Mutating a minibinder against an archaeal ArsR family regulator

The target is an ArsR family transcriptional regulator from Archaea, possibly a single domain of it.

Target sequence: MKEWIWYQYPWTRLEDTTQFIQKMLSDEGKKKKEWSIEEIIEKFKEWYGIDVGKNYYEMAMDLLEKEGFIVKEVHNGKTMYRIKG

Starting binder sequence: HLEAEASSPADAIALADRLLDRVDPKKRDRIVVKLKEGVYITEREIHATTHQLRDLVRNKLGITDKRNYKVIPMVEEDDNGRLHAKFNIFILN

Co-folded model of the target and the binder:
Amino acid sequence: MKEWIWYQYPWTRLEDTTQFIQKMLSDEGKKKKEWSIEEIIEKFKEWYGIDVGKNYYEMAMDLLEKEGFIVKEVHNGKTMYRIKG
Amino acid sequence: HLEAEASSPADAIALADRLLDRVDPKKRDRIVVKLKEGVYITEREIHATTHQLRDLVRNKLGITDKRNYKVIPMVEEDDNGRLHAKFNIFILN
Repeated sequence: MKEWIWYQYPWTRLEDTTQFIQKMLSDEGKKKKEWSIEEIIEKFKEWYGIDVGKNYYEMAMDLLEKEGFIVKEVHNGKTMYRIKG
Repeated sequence: HLEAEASSPADAIALADRLLDRVDPKKRDRIVVKLKEGVYITEREIHATTHQLRDLVRNKLGITDKRNYKVIPMVEEDDNGRLHAKFNIFILN
């Protein structure tokens, strides 16, 4: 299978992914405060025209929660991310 | 976004230089420079080209915060195991 792959070390890809998501949500989060992971992935692809793989999105969101940028909430068994601020 | 196809890694840098003249540094933008079909690249060349593109963006647009621009090299392996590359340049100011 042929696909375009980020040519970066895993930790650099994670750092860049986290920064891309934070930048995107700082702008989009002015109008929409609560996001599912699927909505984050869809908007990421819209903003940047690239994809990073599902586990990178999830790891990046975990880092953003640890930094205090977002709060992870569970609504009816579904994880939602709410943007602080 | 802006796109171009390059005949070599050096051509990719020259094309990116010209495309950056069209970029409004105050807006989010994306430039993609892809190596033409049949133009192959080594891992060393990917690293060198990526670094040169980062320097170009920083110097040309005067962006000092590394979070406000990114150069993301992407690679595809063809049926013969040879590497194709495209370079994504993001302006995030």

All structures and changes in binding described here are computed predictions, and none has been checked by experiment.

1. The first candidate changes the starting binder, our initial working design, by N88M. Asn88, on strand 4, only grazes target Ile50. N88M is predicted to leave binding essentially unchanged. Methionine rests against that isoleucine, but binder Arg30 loses contact with target Gly49, so the effects may cancel. The mutation is not kept.

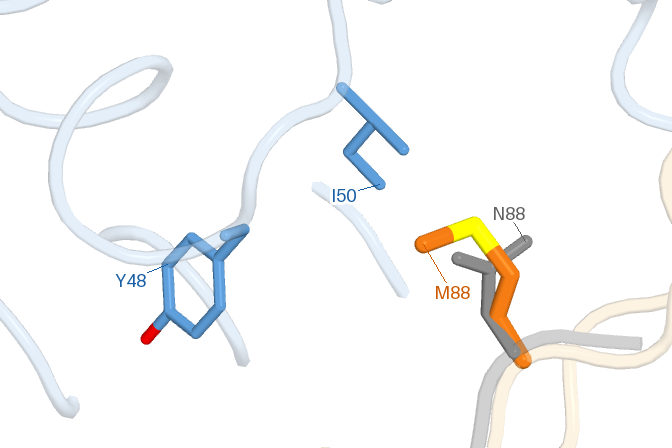
N88M near target Tyr48 and Ile50, with the old side chain in gray, the new one in orange and target residues in blue. Dashes in these pictures mark polar contacts in a single prediction; the text counts only contacts that most of the models share.

2. This candidate combines M74S, A85I and N88D. Met74, on strand 3, lies against target Trp4, Ile5, Trp6 and Ile50, while Ala85 and Asn88 hardly reach the target. The variant is expected to bind worse. Serine merely brushes target Tyr7, the other new residues make no stable contact, and the binder shifts. Losing methionine's hydrophobic bulk is a likely cause, though it is not tested alone.

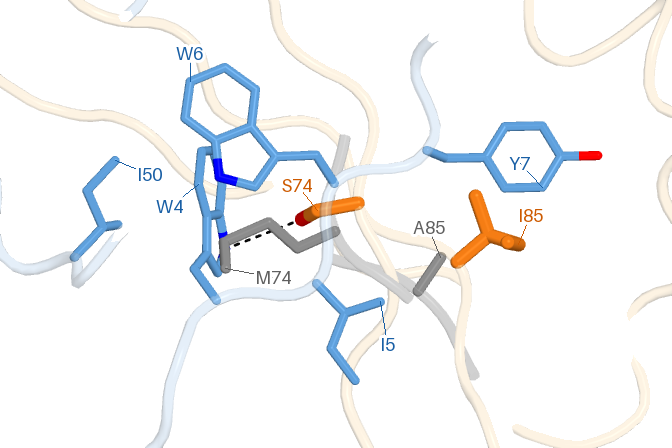
M74S and A85I with target Trp4, Ile5, Trp6, Tyr7 and Ile50.

3. Next come R30Q, I72V and L92F. Arg30, on strand 2, hydrogen-bonds to the backbone of target Tyr48 and Gly49. Ile72, on strand 3, touches target Trp6 and Phe20. Leu92, in a loop, touches target Phe20 and Tyr48, and its backbone bonds to Lys23. The variant is predicted to lose affinity. Valine keeps its partners, but glutamine retains only the Tyr48 bond, and Phe92 trades the Lys23 bond for packing. The lost hydrogen bonds may contribute.

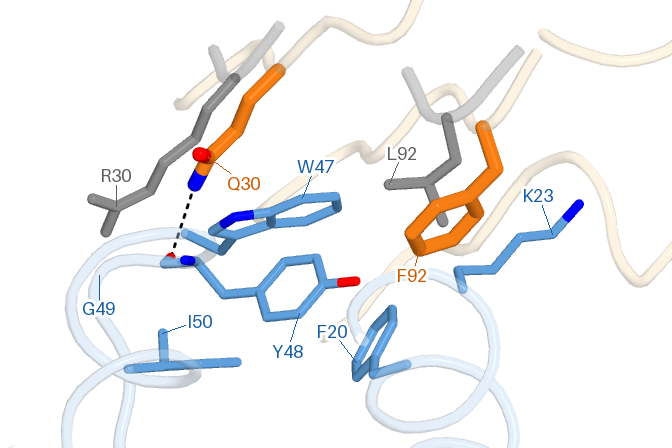
L92F and R30Q with target Phe20, Lys23, Tyr48 and Gly49.

4. E76I changes a strand 3 glutamate that lies against target Lys2 and Trp4. Following E76I, the complex shows improved predicted binding. Isoleucine keeps both contacts and adds target Glu3, while binder Ile72 gains target Asp16. A nonpolar, beta-branched side chain probably suits both the strand and the tryptophan ring, and it removes a negative charge near Glu3. This becomes the working design.

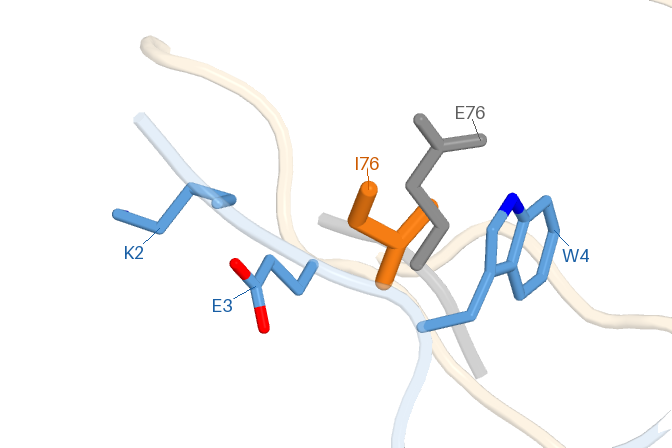
E76I with target Lys2, Glu3 and Trp4.

5. This candidate carries V32T, I72V and I76R. Val32, on strand 2, makes no stable contact; Ile72 touches target Trp6, Asp16 and Phe20; Ile76 touches target Lys2, Glu3 and Trp4. These mutations greatly weaken predicted binding. Thr32 stays off the target, valine loses Asp16, and arginine keeps isoleucine's partners. The contacts hardly explain so large a drop, although a positive charge beside target Lys2 may be unfavorable.

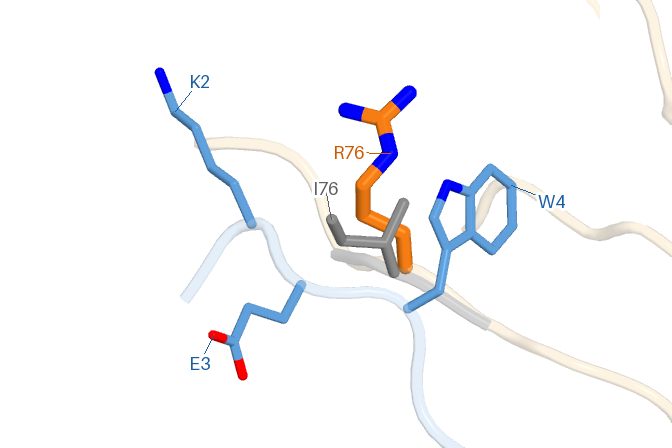
I76R with target Lys2, Glu3 and Trp4.

6. The mutations here are R28L, E43S and I76G. Arg28, on strand 2, rests on target Trp47; Glu43, on helix 2, touches and hydrogen-bonds to target Tyr7; Ile76 covers target Lys2 to Trp4. In the model, this variant probably binds worse. Leucine and serine preserve their contacts, but glycine scarcely reaches the target. Lost packing at 76 and glycine's poor fit to strands are plausible causes.

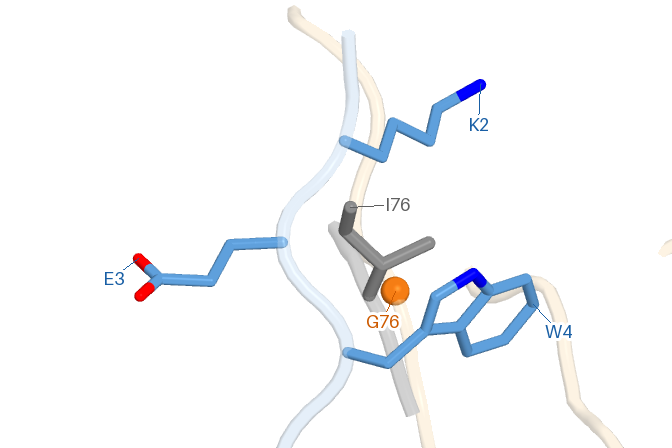
I76G with target Lys2, Glu3 and Trp4.

7. Now consider R28Y, E77Q and K86P. Arg28 touches target Trp47, Glu77 on strand 3 grazes target Lys2, and Lys86 on strand 4 touches target Trp4. The variant is expected to lose much of its affinity. Tyr28 bonds to the Trp47 backbone and touches target Tyr48, Gln77 grazes target Met1, and proline still meets Trp4. Binder Lys34 and Asn68 lose their contacts with target Trp4 and Lys23, respectively. Proline lacks a backbone NH and may distort the sheet.

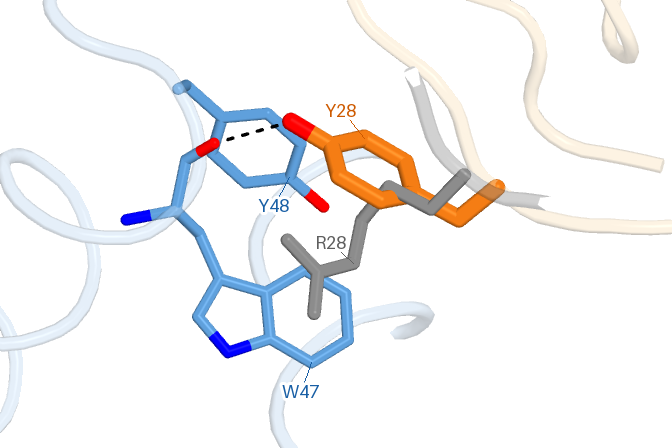
R28Y with target Trp47 and Tyr48.

8. This candidate combines R22Q, Y69A and L92Q. Arg22 (helix 1) and Tyr69 (strand 3) have no lasting target contact; Leu92 touches target Phe20 and Tyr48 and bonds to Lys23. With these mutations, the complex shows impaired predicted binding. Gln92 keeps the Lys23 bond and adds one to Tyr48, but leaves Phe20. Polar contact may be a poor exchange for hydrophobic packing, or removing Tyr69 may loosen the binder's fold.

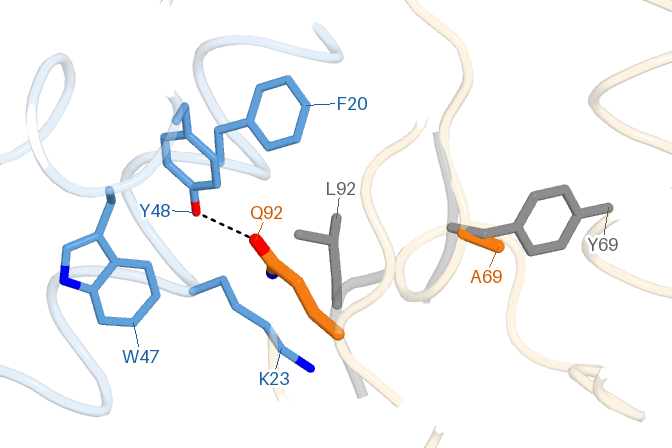
L92Q and Y69A with target Phe20, Lys23, Trp47 and Tyr48.

9. P73A changes a strand 3 proline whose backbone hydrogen-bonds to that of target Tyr7 and whose ring touches the same residue. P73A is predicted to weaken binding. Alanine keeps the bond but loses the packing, and binder Ile72 loses target Asp16. The ring's contact therefore seems useful in this setting.

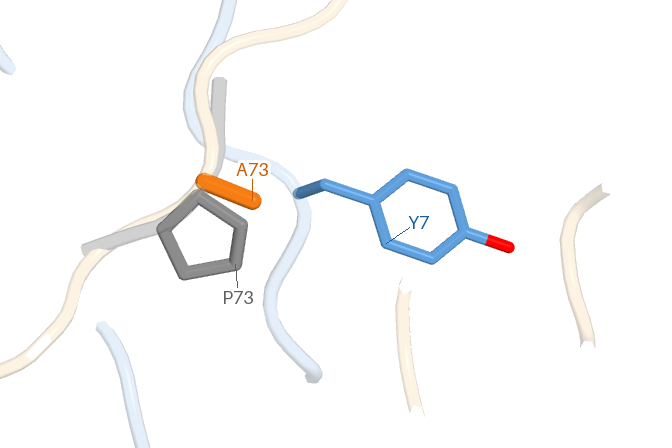
P73A with target Tyr7.

10. Next are E43L, K70H and L92M. Glu43 bonds to target Tyr7, and Leu92 touches target Phe20 and Tyr48. Lys70, on strand 3, forms a salt bridge with target Asp16, bonds to Gln19 and touches Phe20. The variant is expected to bind far worse. Leu43 cannot hydrogen-bond to Tyr7, histidine replaces the salt bridge with a hydrogen bond, and methionine loses Tyr48. Weaker polar anchoring is a reasonable inference, since histidine is mostly uncharged.

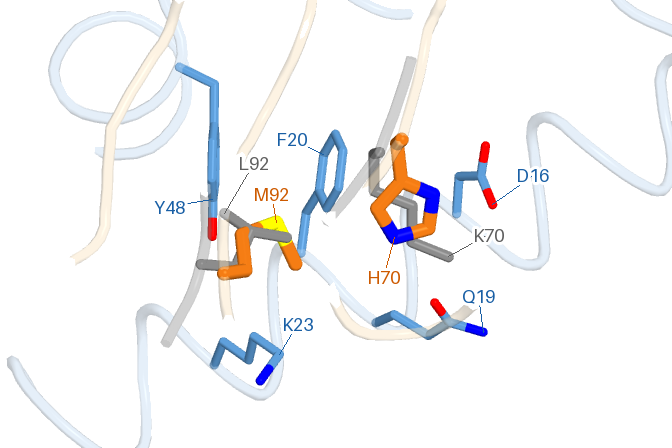
K70H and L92M with target Asp16, Gln19, Phe20, Lys23 and Tyr48.

11. This candidate carries H47Y, K86Y and F90Y. His47, on helix 2, touches target Tyr7; Lys86 touches target Trp4; Phe90, on strand 4, sits against target Phe20, Tyr48 and Ile50. The variant is predicted to gain affinity. The tyrosines retain these partners, and Tyr90 adds a hydrogen bond to the Tyr48 backbone. That bond and broader aromatic packing could both help, but no mutation can be credited individually. All three enter the working design.

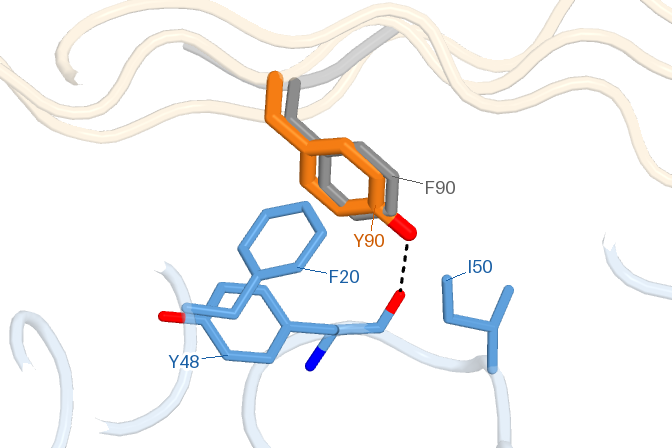
F90Y with target Phe20, Tyr48 and Ile50.

12. The mutations here are Y47V, E77W and Y90I. Tyr47 touches target Tyr7, Glu77 grazes target Lys2, and Tyr90 bonds to target Tyr48 while touching Phe20 and Ile50. Following these changes, modelled binding is severely impaired. Valine hardly reaches Tyr7, and Ile90 loses the bond and Ile50. Trp77 gains target Ile5 and a backbone bond to Lys2, which apparently cannot offset the missing rings.

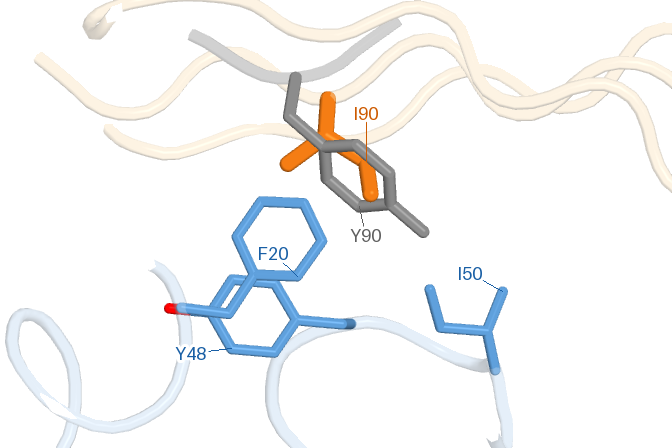
Y90I with target Phe20, Tyr48 and Ile50.

13. This candidate combines R30K, I72V and P73A. Arg30 bonds to the backbone of target Tyr48 and touches Gly49; Ile72 touches target Trp6, Phe20 and Ile50; Pro73 touches and bonds to target Tyr7. Together the mutations strengthen predicted binding and are carried into the working design. Lysine keeps only the Tyr48 bond, valine keeps its partners, and alanine keeps only its backbone bond. Binder Tyr47 gains target Tyr9 and Glu77 gains target Lys2, though Lys34 loses target Trp4 and Tyr90 loses Ile50. The contacts give no clear explanation. Since P73A alone was unfavorable and I72V appeared in poorer candidates, their effects may depend on neighboring residues.

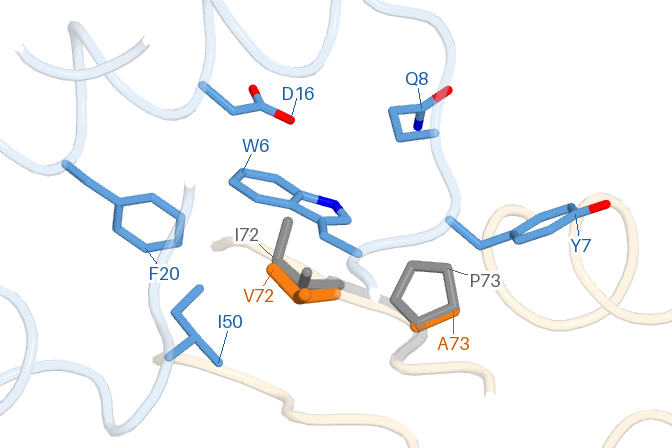
I72V and P73A with target Trp6, Tyr7, Phe20 and Ile50.

14. Next come E43F, N68Y and A73W. Glu43 and the Ala73 backbone hydrogen-bond to target Tyr7, and Asn68, in a loop, bonds to target Lys23. The variant probably binds much worse, by prediction. No reliable binding arrangement emerges, so new contacts cannot be assigned. Large rings at 43 and 73 might crowd Tyr7.

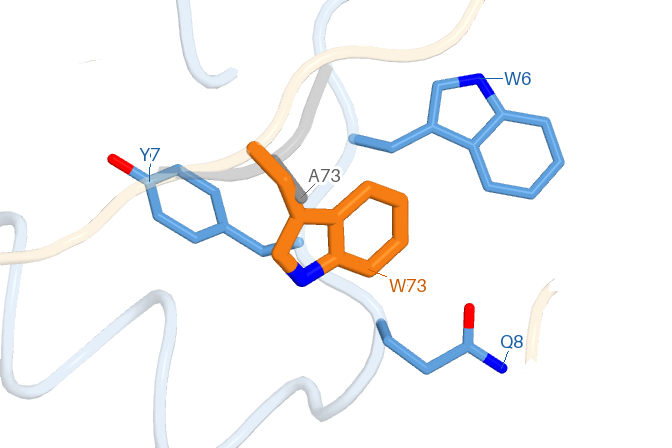
A73W with target Trp6, Tyr7 and Gln8.

15. This candidate carries E43Y, I46A and Y90H. Glu43 and Ile46, both on helix 2, contact target Tyr7; Tyr90 touches target Phe20 and bonds to Tyr48. The variant is expected to lose substantial affinity. Its placement on the target is uncertain, but smaller side chains at 46 and 90 could weaken two separate aromatic contacts.

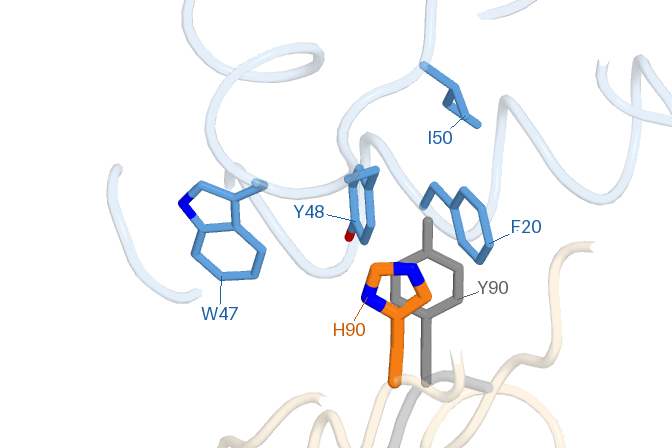
Y90H with target Phe20, Trp47, Tyr48 and Ile50.

16. Now consider R28V, K70T and V72Y. Arg28 touches target Trp47, Lys70 pairs with target Asp16 and Gln19, and Val72 nestles among target Trp6, Phe20 and Ile50. With these mutations, the complex shows sharply impaired predicted binding. The modelled geometry is too doubtful to interpret. Threonine cannot form the salt bridge, however, and tyrosine may be too large for valine's site.

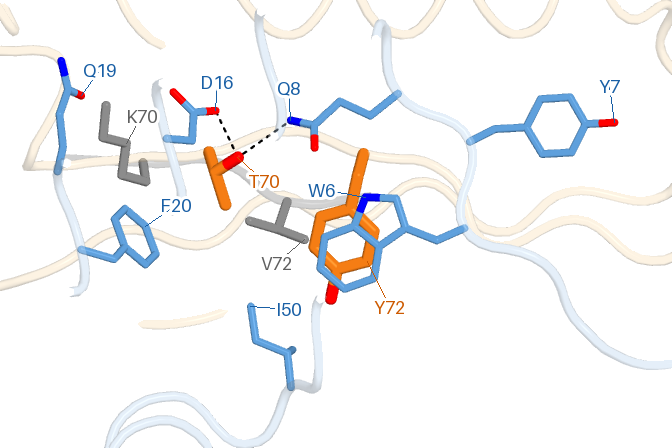
K70T and V72Y with target Trp6, Asp16, Gln19, Phe20 and Ile50.

17. The mutations here are Y47E, I76L and A85L. Tyr47 spans target Tyr7, Gln8 and Tyr9; Ile76 covers target Lys2 to Trp4; Ala85 grazes Trp4. The set is predicted to weaken binding greatly. Glu47 only skims Tyr9, Leu76 retains just Trp4, and Leu85 makes no stable contact. Reduced packing at both 47 and 76 is the likely cause.

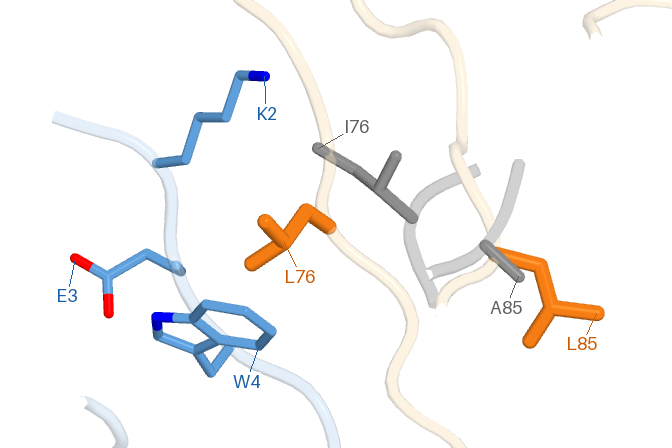
I76L and A85L with target Lys2, Glu3 and Trp4.

18. This candidate combines I76M, D79E and Y90H. Ile76 covers target Lys2 to Trp4, Asp79 in a loop has no lasting contact, and Tyr90 bonds to target Tyr48. The variant is expected to bind far worse, and the model cannot place it reliably. Y90H recurs from candidate 15, which makes it a suspect, though losing isoleucine's branched shape may also matter.

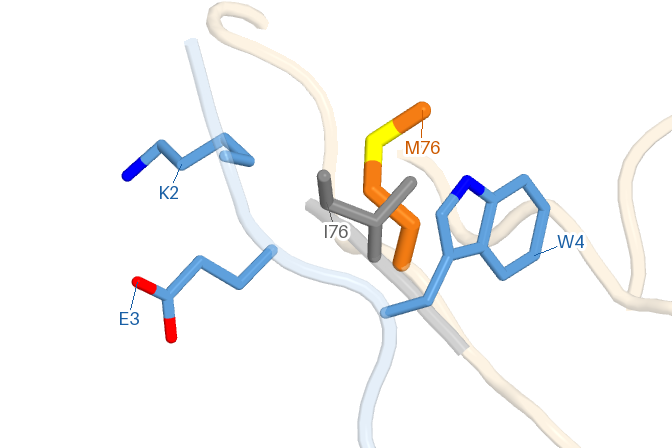
I76M with target Lys2, Glu3 and Trp4.

19. This candidate carries Y47F, R54M and R67N. Tyr47 spans target Tyr7 to Tyr9, Arg54 on helix 2 grazes target Gln8, and Arg67 in a loop touches target Gln19. The variant is predicted to lose much of its affinity. Without a dependable model of the complex, the loss cannot be traced to the missing hydroxyl or to either arginine.

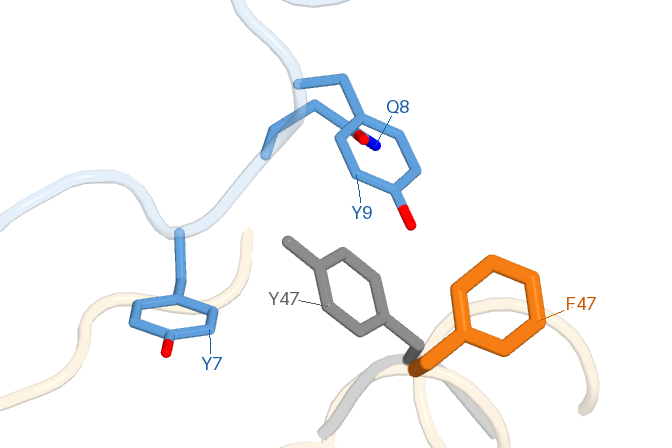
Y47F, laid onto the working design's pose, with target Tyr7, Gln8 and Tyr9.

The best design overall is candidate 13, carrying R30K, H47Y, I72V, P73A, E76I, K86Y and F90Y. It is predicted to bind far better than the starting binder, and its interface is modelled with confidence.

Final binder sequence: HLEAEASSPADAIALADRLLDRVDPKKRDKIVVKLKEGVYITEREIYATTHQLRDLVRNKLGITDKRNYKVVAMVIEDDNGRLHAYFNIYILN

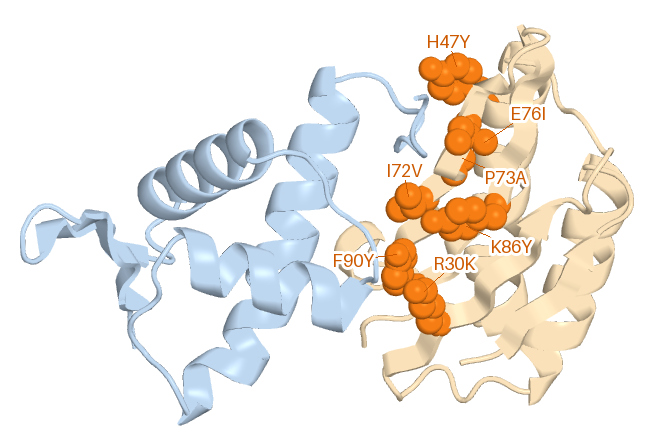
The final complex, with the target in pale blue, the binder in pale orange and side chains that differ from the start as orange spheres.

The predictions favor a binder whose strand 3 pairs with the target's N-terminal segment, through backbone bonds from Ala73 to target Tyr7 and from Val75 to target Ile5. Along this strand they favor nonpolar side chains: a compact one at 72 among target Trp6, Phe20 and Ile50, methionine at 74 reaching target Trp4 and Trp6, and isoleucine at 76 against target Lys2 to Trp4.

The target's aromatic residues appear to suit tyrosines at binder positions 47, 86 and 90, facing Tyr7, Trp4 and Tyr48 respectively. Binder Glu43 and Ile46 also flank Tyr7, and Leu92 covers target Phe20. Polar anchors complete the predicted interface: binder Lys70 with target Asp16 and Gln19, Asn68 with target Lys23, Lys30 with the target Tyr48 backbone, and Glu77 with target Lys2.

The predictions disfavor shrinking the side chains at 47, 74 and 90, replacing Ile76, removing the charge at 70, putting proline in strand 4, and forcing large rings into 43, 72 or 73. These cautions come from combined mutations, so each is less certain than the isolated predicted benefit of E76I.